Mutating a nanobody against a Veillonella Pleckstrin homology domain protein

The surface this nanobody covers is made mostly of beta strands, with a few loop residues, and it mixes hydrophobic side chains with charged and polar ones. It belongs to a bacterial Pleckstrin homology domain-containing protein from Veillonella, and the sequence shown may be just one domain of it. All structures and binding effects here are computed, and none is measured.

Target sequence: MLNYVESGTKKELYSHVLFDEAICFEFNAPRDVLVVTDKKIIAIDVQGLTGKKKEVLVIPFSKITAFSTETAGTFDFDLEVKIWASGIGLVEFTFLKGVKNFTELTKHLAKHIV

Starting nanobody: QVQLVESGGGLVQAGGSLRLSCAASGIEGLAYRAAWYRQDPGKQRALVARISVLGSTEYDDSVKGRFTISRDNAKNTVHLQMNSLKPEDTAVYYCNARIFMQPPEYWGQGTQVTVSS

Computed backbone of the complex, before any changes:
Amino acid sequence: MLNYVESGTKKELYSHVLFDEAICFEFNAPRDVLVVTDKKIIAIDVQGLTGKKKEVLVIPFSKITAFSTETAGTFDFDLEVKIWASGIGLVEFTFLKGVKNFTELTKHLAKHIV
Amino acid sequence: QVQLVESGGGLVQAGGSLRLSCAASGIEGLAYRAAWYRQDPGKQRALVARISVLGSTEYDDSVKGRFTISRDNAKNTVHLQMNSLKPEDTAVYYCNARIFMQPPEYWGQGTQVTVSS
């Protein structure tokens, strides 16, 4: 599950896809990194046969067709953000219940996905 | 619940072809990466082929040019086209998937491929 960290904490994993933009949020899980800038979402999924391979998915806000957020229900002890983007399908981000800056993240997405 | 079911294995003569299929349920519309692994008796599972969320592929050196992994997102199926089969390709083949940015990995029960000389 994703937890809030100071922006730039794992910048070595995503610096090659940052261009003239501000890092607004960073969240980490043991194998995953989520970065949100003023232009796009950067999702990094560590995978591979030896654990050396990383998949870096960049989703510009302009390519997002919809997003949703869910707070924890009776069944869940976590928070979710769902992103629908053309050609990719549904991408789900799961956050620790009570994760820092979840409301601010939601506002940021609502502001930029128009 | 996510389930993976392999099919298409069997007995084939060397030089022949097989097409393995993996039907995925419980992942409809989700972004996921998929792979085929093989297992020899007494050994750990080894990667044969992988396809990323965006469709880029990676192959073990022993199968490059002979095997092709593909995915049909509309049907939630993953395929391994196995051409120019050799006796050393004989193994149990497993379908593997992981939903992007989610912790669990999913495995099928495996399908036997046997290549006779």

Residues are numbered sequentially along each chain, without an antibody numbering scheme. Mutations are always in the binder, mostly in its binding loops, CDR1, CDR2 and CDR3. Each candidate is made from the baseline, the best design so far, and is compared with it.

1. Would S52K and V53T, both in CDR2, hurt how this binder sticks to the target? No, they likely have no real effect. Lys52 only grazes the target's Glu55, as serine does, so its charge finds no salt bridge. Thr53 keeps valine's backbone hydrogen bond to that glutamate and swaps a packing contact for a further hydrogen bond, apparently an even trade. The starting design remains the baseline.

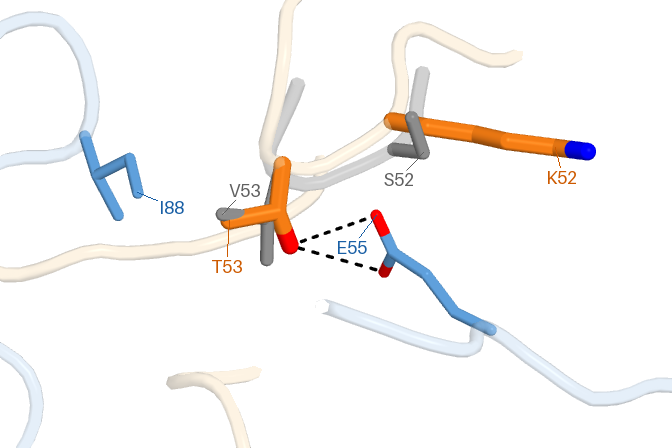
V53T and S52K are shown near the target's Glu55 and Ile88, with old side chains in gray, new ones in orange and target residues in blue. The close-ups each come from a single predicted structure, whose polar contacts are dashed; the description keeps to bonds found in a majority of the models.

2. Do L30N in CDR1 and F100Y and Q102R in CDR3 give better affinity than the baseline has? No, predicted affinity is far poorer, and the binder cannot be placed reliably. In the baseline, Leu30 rests on the target's Leu90 and Glu92, and Phe100 lies across its Ala43, Asp45, Glu55, Leu57 and Val91. The binder's Gln102 hydrogen-bonds to the target's Thr94 and Glu92 backbone. Disturbing any of these could explain the loss, and all three mutations are dropped.

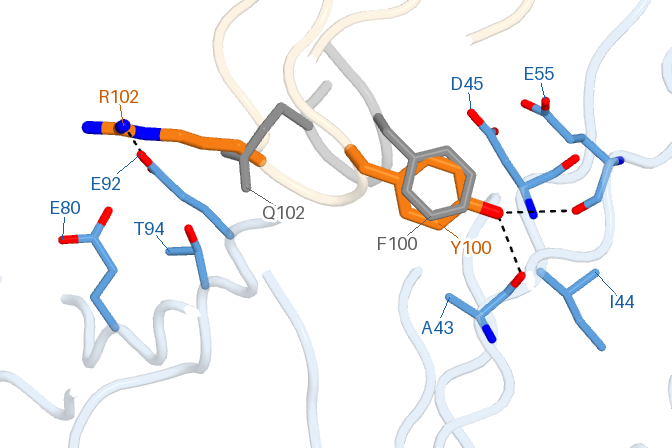
F100Y and Q102R are shown with target residues including Ala43, Asp45, Glu55, Glu92 and Thr94.

3. How would G55D in CDR2 change the interaction with the target? It likely wouldn't change it. Neither glycine nor aspartate makes lasting contact, so the new charge presumably faces solvent. The binder's Val53 stops packing against the target's Glu55, at no evident cost. Gly55 stays.

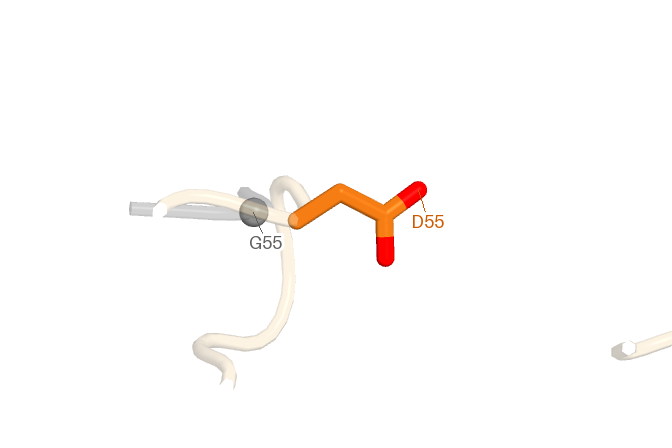
G55D is shown with no target residue close enough to draw.

4. Would S52N hurt binding? No, little effect is predicted. The larger asparagine settles against the target's Glu55, which serine only brushes, while the binder's Val53 loses its packing there. One contact seems to replace the other, and the baseline stands.

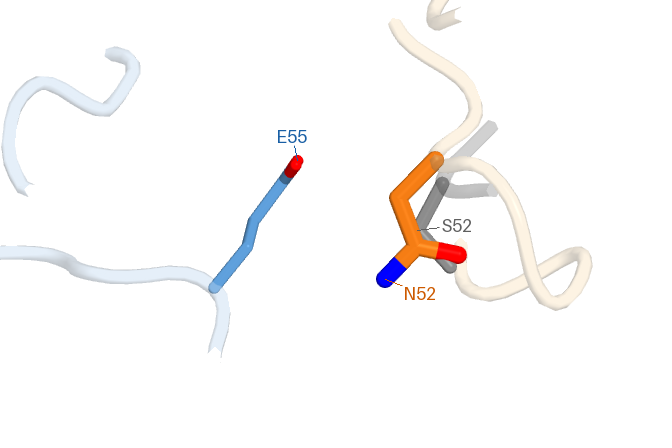
S52N is shown beside the target's Glu55.

5. Do G29S and R33Y, both in CDR1, give better affinity than the baseline has? Yes, predicted affinity is better, and this candidate becomes the baseline. Arg33 forms a salt bridge with the target's Asp45 but also sits near its Arg31, a like charge. Tyr33 hydrogen-bonds to that aspartate and lays its ring against the target's Asp45, Gln47 and Glu55, plausibly gaining packing while relieving repulsion. Ser29, like glycine, bonds to the target's Leu90 backbone, and adds packing there. The neighboring loop contacts also shift, so this candidate alone cannot divide the credit.

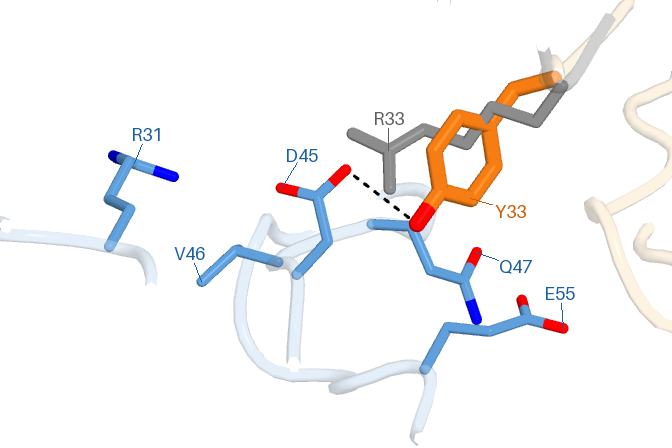
R33Y is shown among the target's Arg31, Asp45, Val46, Gln47 and Glu55.

6. How would A31W in CDR1 and F100W in CDR3 change the interaction? They are predicted to weaken it greatly, leaving no trustworthy model of the complex. Ala31 just reaches the target's Ile88, while Phe100 already fits against its Ala43, Asp45, Glu55 and Leu57. Tryptophan may be too bulky at either site or both, and neither mutation is kept.

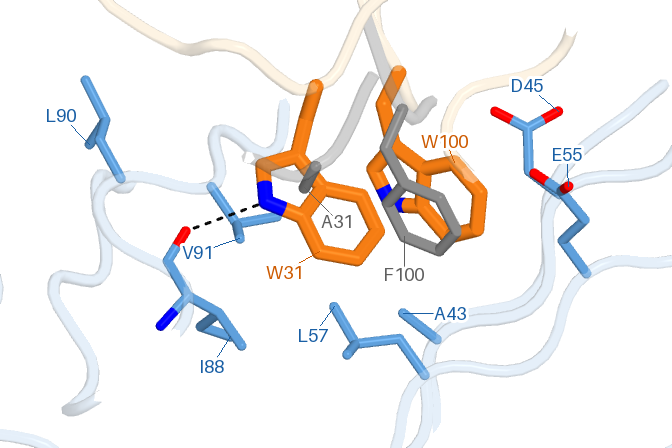
F100W and A31W are shown with target residues including Ala43, Asp45, Leu57, Ile88 and Val91.

7. Would S52P hurt how the binder sticks? Yes, it's predicted to hurt. In this baseline Ser52 hydrogen-bonds to the target's Glu55, whereas proline only skims that residue and the target's Gln47. Proline has no hydrogen to donate and restricts the backbone, either of which could account for the loss. Serine stays.

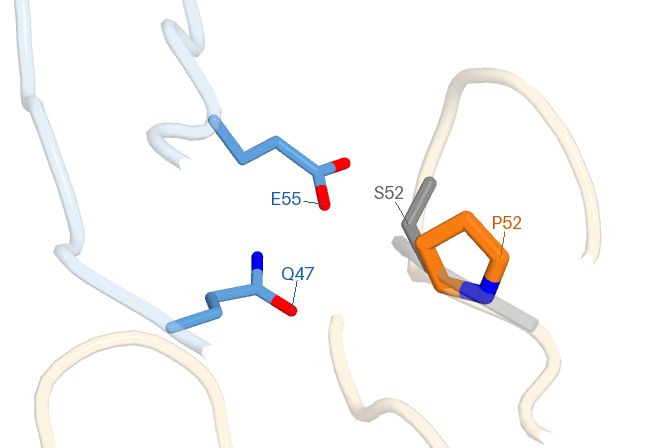
S52P is shown near the target's Gln47 and Glu55.

8. Does L30R in CDR1 give better affinity than the baseline has? Yes, the computed affinity is better, and Arg30 is carried forward. Leu30 makes a backbone-to-backbone hydrogen bond with the target's Ile88, and Arg30 makes one with its Leu90 instead. The binder's Glu28 gains a salt bridge with the target's Lys82, though it also nears the like-charged Glu92, and CDR2 loses some bonds to the target's Glu55. The arginine forms no salt bridge itself here, so the benefit may come from reseating the loop.

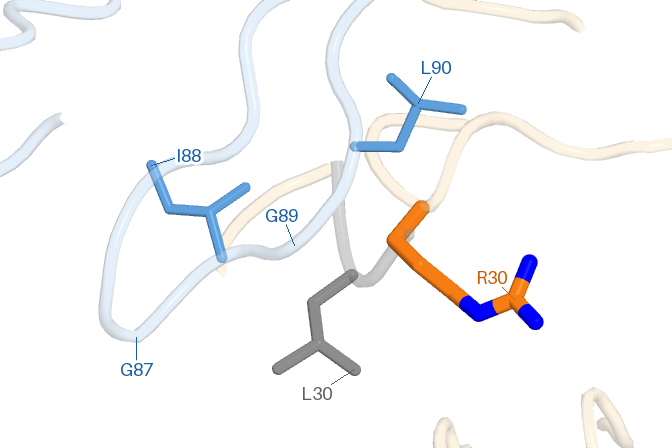
L30R is shown beside the target's Gly87, Ile88, Gly89 and Leu90.

9. How would Y33R, restoring the original arginine, change the interaction? It is expected to weaken it. Arg33 regains the salt bridge with the target's Asp45 and still leans on its Gln47, but gives up tyrosine's hydrogen bonds to both and its packing against the target's Asp45 and Glu55. This lone reversal suggests that the ring is worth more here than the charge, and that R33Y contributed to the gain in candidate 5. Tyr33 stays.

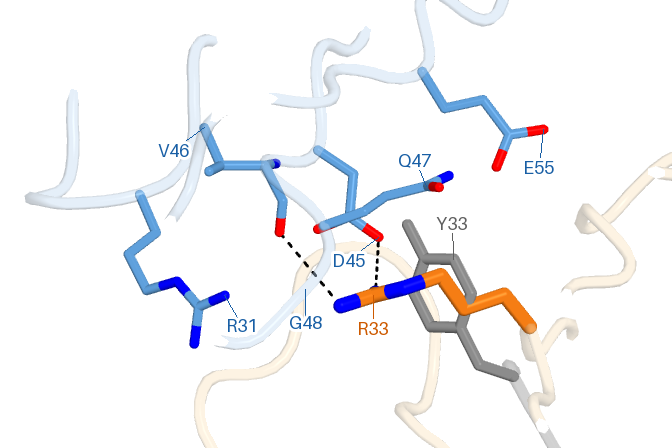
Y33R is shown with target residues including Arg31, Asp45, Gln47 and Glu55.

10. Would S29G in CDR1, R50S in CDR2 and R98K in CDR3 hurt binding? No, they should help, actually, and all three enter the baseline. Ser50 makes no lasting contact, but removing the arginine takes a positive charge away from the target's Lys53. Lys98 preserves arginine's salt bridge with the target's Asp45. Gly29 bonds backbone to backbone with the target's Leu90, and the binder's Arg30 now lies against the target's Leu90 and Glu92, forming a salt bridge with the latter. The binder's Glu28 loses both its salt bridge and its repulsive contact. Better charge matching is a plausible cause, though no mutation is isolated.

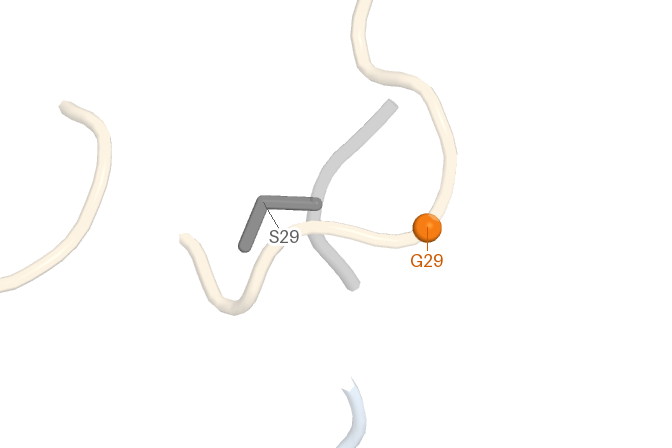
S29G is shown with the old binder laid onto the new pose, and no target residue is close enough to draw.

11. Do Y33D, L54N and F100K, one in each CDR, give better affinity than the baseline has? No, modelled affinity is poorer. Tyr33 now rests on the target's Gln47 and Gly48; aspartate bonds to that glutamine but brings negative charge near the target's Asp45 and Glu55. Asn54 loses leucine's hydrophobic contacts with the target's Leu57 and Ile88. Lys100 forms salt bridges with both acids but lacks phenylalanine's contacts with the target's Ala43 and Val91. The new bridges apparently cannot offset the repulsion and lost packing, and the baseline is unchanged.

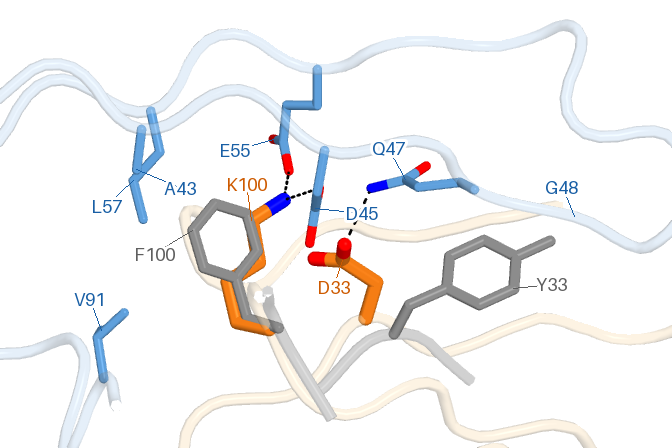
F100K and Y33D are shown with target residues including Asp45, Gln47, Glu55, Leu57 and Val91.

12. How would I99F, F100L and E105P, all in CDR3, change the interaction? They are predicted to weaken it sharply. Leu100 touches the target's Val91 and Phe93 but abandons its Ala43, Asp45, Glu55 and Leu57, so being hydrophobic may not be enough. Positions 99 and 105 have little contact before or after, though the larger ring or the proline could reshape the loop. None is kept.

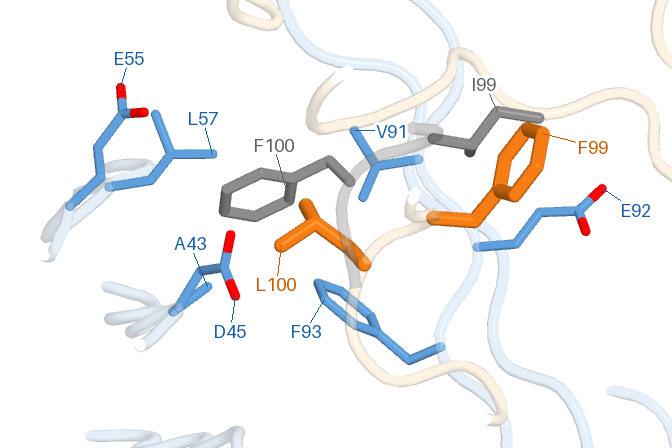
F100L and I99F are shown with target residues including Ala43, Asp45, Leu57, Val91 and Phe93.

13. Would G55D hurt binding in the current baseline? No, it likely has no real effect. Position 55 again makes no steady contact with either side chain, which suggests it lies outside the interface. Glycine is retained.

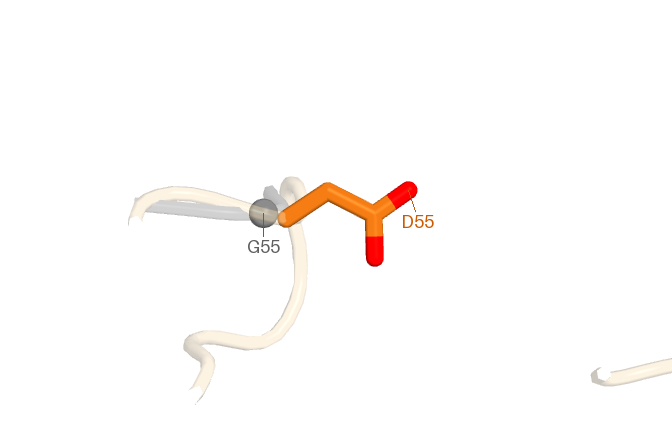
G55D is shown without any target residue near enough to draw.

14. Do M101Y and E105L in CDR3 give better affinity than the baseline has? No, predicted affinity is much poorer. Met101 nestles among the target's Leu2, Asp32, Ala43, Asp45 and Phe93. Tyr101 keeps those contacts, reaches the target's Ile44 and bonds to the backbone of its Val33 and Leu34. Position 105 stays marginal, so the local contacts do not explain the loss. Elsewhere, the binder's Gln102 loses its bond to the target's Thr94, and Trp107 leaves the target's Leu49, hinting that the binder is displaced. Both mutations are dropped.

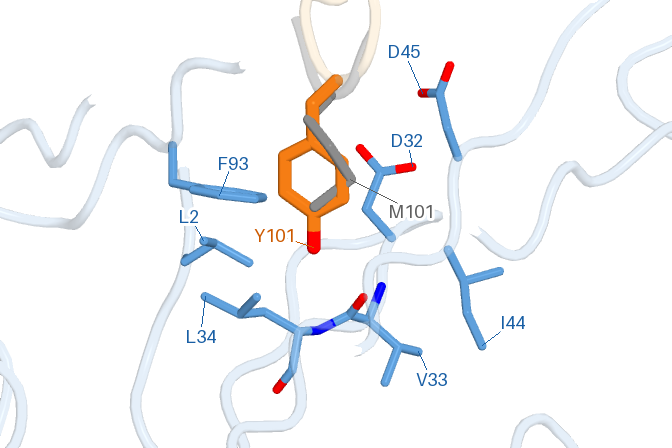
M101Y is shown among target residues including Leu2, Asp32, Val33, Leu34, Asp45 and Phe93.

15. How would Y33R in CDR1, with V53H and L54P in CDR2, change the interaction? They are expected to weaken it greatly. Val53 and Leu54 both bond through the backbone to the target's Glu55, and the replacements lose those bonds, although His53 finds the target's Ile88 backbone. Pro54 also forfeits the packing against the target's Leu57 and Ile88. Arg33 bonds to the target's Gln47 but leaves its Gly48. Loosening CDR2 probably adds to the cost of losing the tyrosine, and the baseline holds.

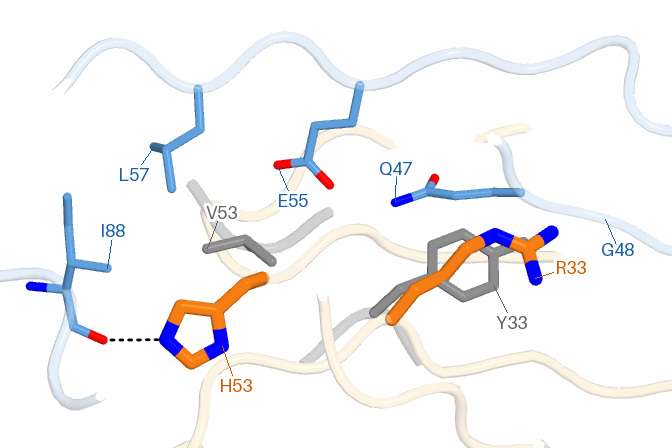
Y33R and V53H are shown with the target's Gln47, Gly48, Glu55, Leu57 and Ile88.

16. Would Y33R, S52G and I99P, one in each CDR, hurt binding? Yes, they're predicted to hurt. Arg33 again holds the target's Gln47 without its Gly48, and Gly52 lacks serine's hydrogen bond to the target's Glu55. Pro99, like isoleucine, hardly meets the target. The binder's Arg30 also loses its packing against the target's Leu90 and Glu92. Y33R is unfavorable alone in candidate 9, so the other mutations' share is uncertain. None is carried forward.

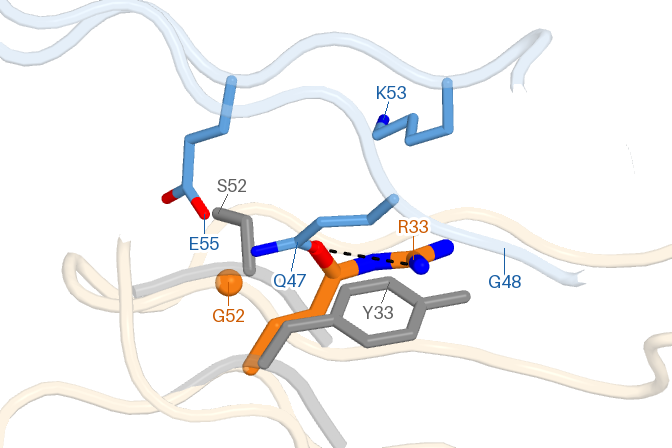
Y33R and S52G are shown near the target's Gln47, Gly48, Lys53 and Glu55.

17. Do G29I, S52H and Q102N, again one in each CDR, give better affinity than the baseline has? No, computed affinity is far poorer, and the binder's position becomes uncertain. Isoleucine could crowd Gly29's backbone bond with the target's Leu90, and histidine could break Ser52's bond to its Glu55. Asparagine may be too short to repeat Gln102's bonds with the target's Glu92 backbone and Thr94. These causes cannot be separated, and the baseline stands.

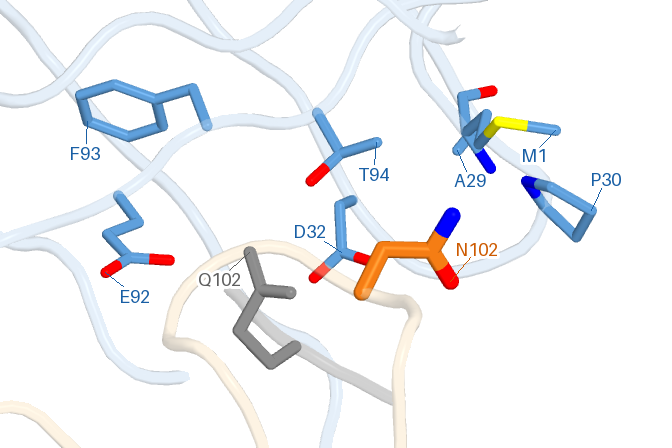
Q102N is shown with target residues including Asp32, Glu92, Phe93 and Thr94.

18. How would F100K and M101Y in CDR3 change the interaction? They are predicted to weaken it severely, with no reliable bound arrangement. Together Phe100 and Met101 cover the target's Ala43, Asp45, Leu57, Val91 and Phe93. Putting a charge and a bulky polar ring in their place plausibly disrupts the core of the interface. Neither is kept.

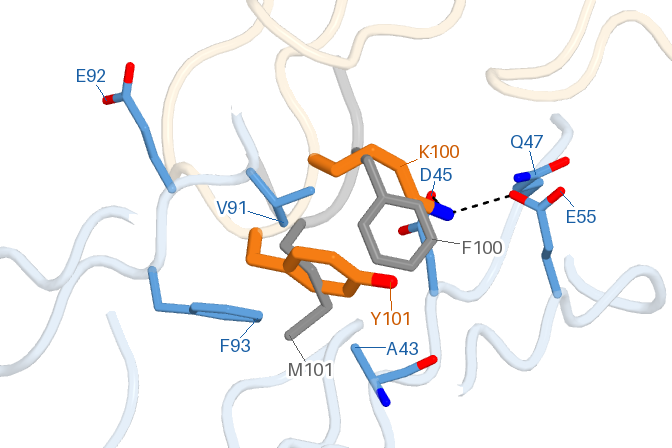
M101Y and F100K are shown with target residues including Ala43, Asp45, Glu55, Val91 and Phe93.

The best design overall is candidate 10, which is predicted to bind far better than the start and has a confidently modelled interface. It carries L30R, R33Y, R50S and R98K, with position 29 back at glycine.

Final nanobody: QVQLVESGGGLVQAGGSLRLSCAASGIEGRAYYAAWYRQDPGKQRALVASISVLGSTEYDDSVKGRFTISRDNAKNTVHLQMNSLKPEDTAVYYCNAKIFMQPPEYWGQGTQVTVSS

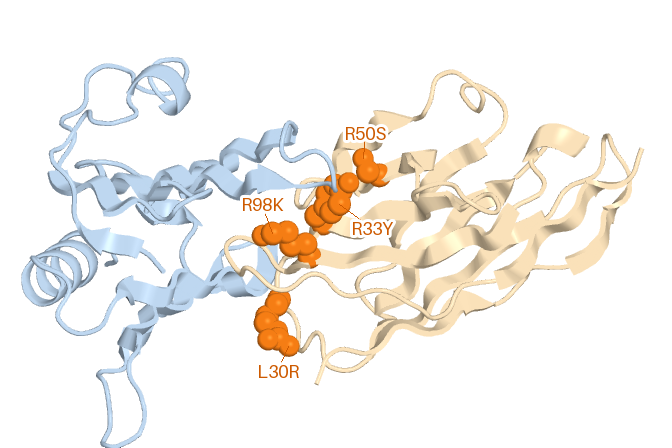
The whole final complex is shown with the target in pale blue, the binder in pale orange and the side chains that differ from the start as orange spheres.

What does this target want from a binder? In CDR3, the predictions favor Phe100 and Met101 over the largely hydrophobic patch around the target's Ala43, Leu57, Val91 and Phe93. Beside them, the binder's Lys98 pairs with the target's Asp45, and Gln102 bonds to its Thr94 and Glu92 backbone. Every candidate that replaces residue 100, 101 or 102 fares worse, though always with several mutations at once.

In CDR1, the predictions favor tyrosine at 33, against the target's Gln47 and Gly48, and arginine at 30, near its Glu92. The small Gly29 and Ala31 bond backbone to backbone with the target's Leu90. In CDR2, the favored design holds the target's Glu55 through Ser52 and the backbone of residues 53 and 54, while Leu54 covers the target's Leu57 and Ile88. Position 55 tolerates aspartate. Near the target's Lys53, the design has neutral Ser50 and a salt bridge from Glu58, and framework residues Tyr37 and Trp107 rest on the target's Leu49.

The predictions argue against arginine at 33 and proline at 52. Less directly, they discourage aspartate at 33, positive charge at 50, bulk at 29 or 31, and trading the hydrophobic packing of 54 and 100 for polar contacts.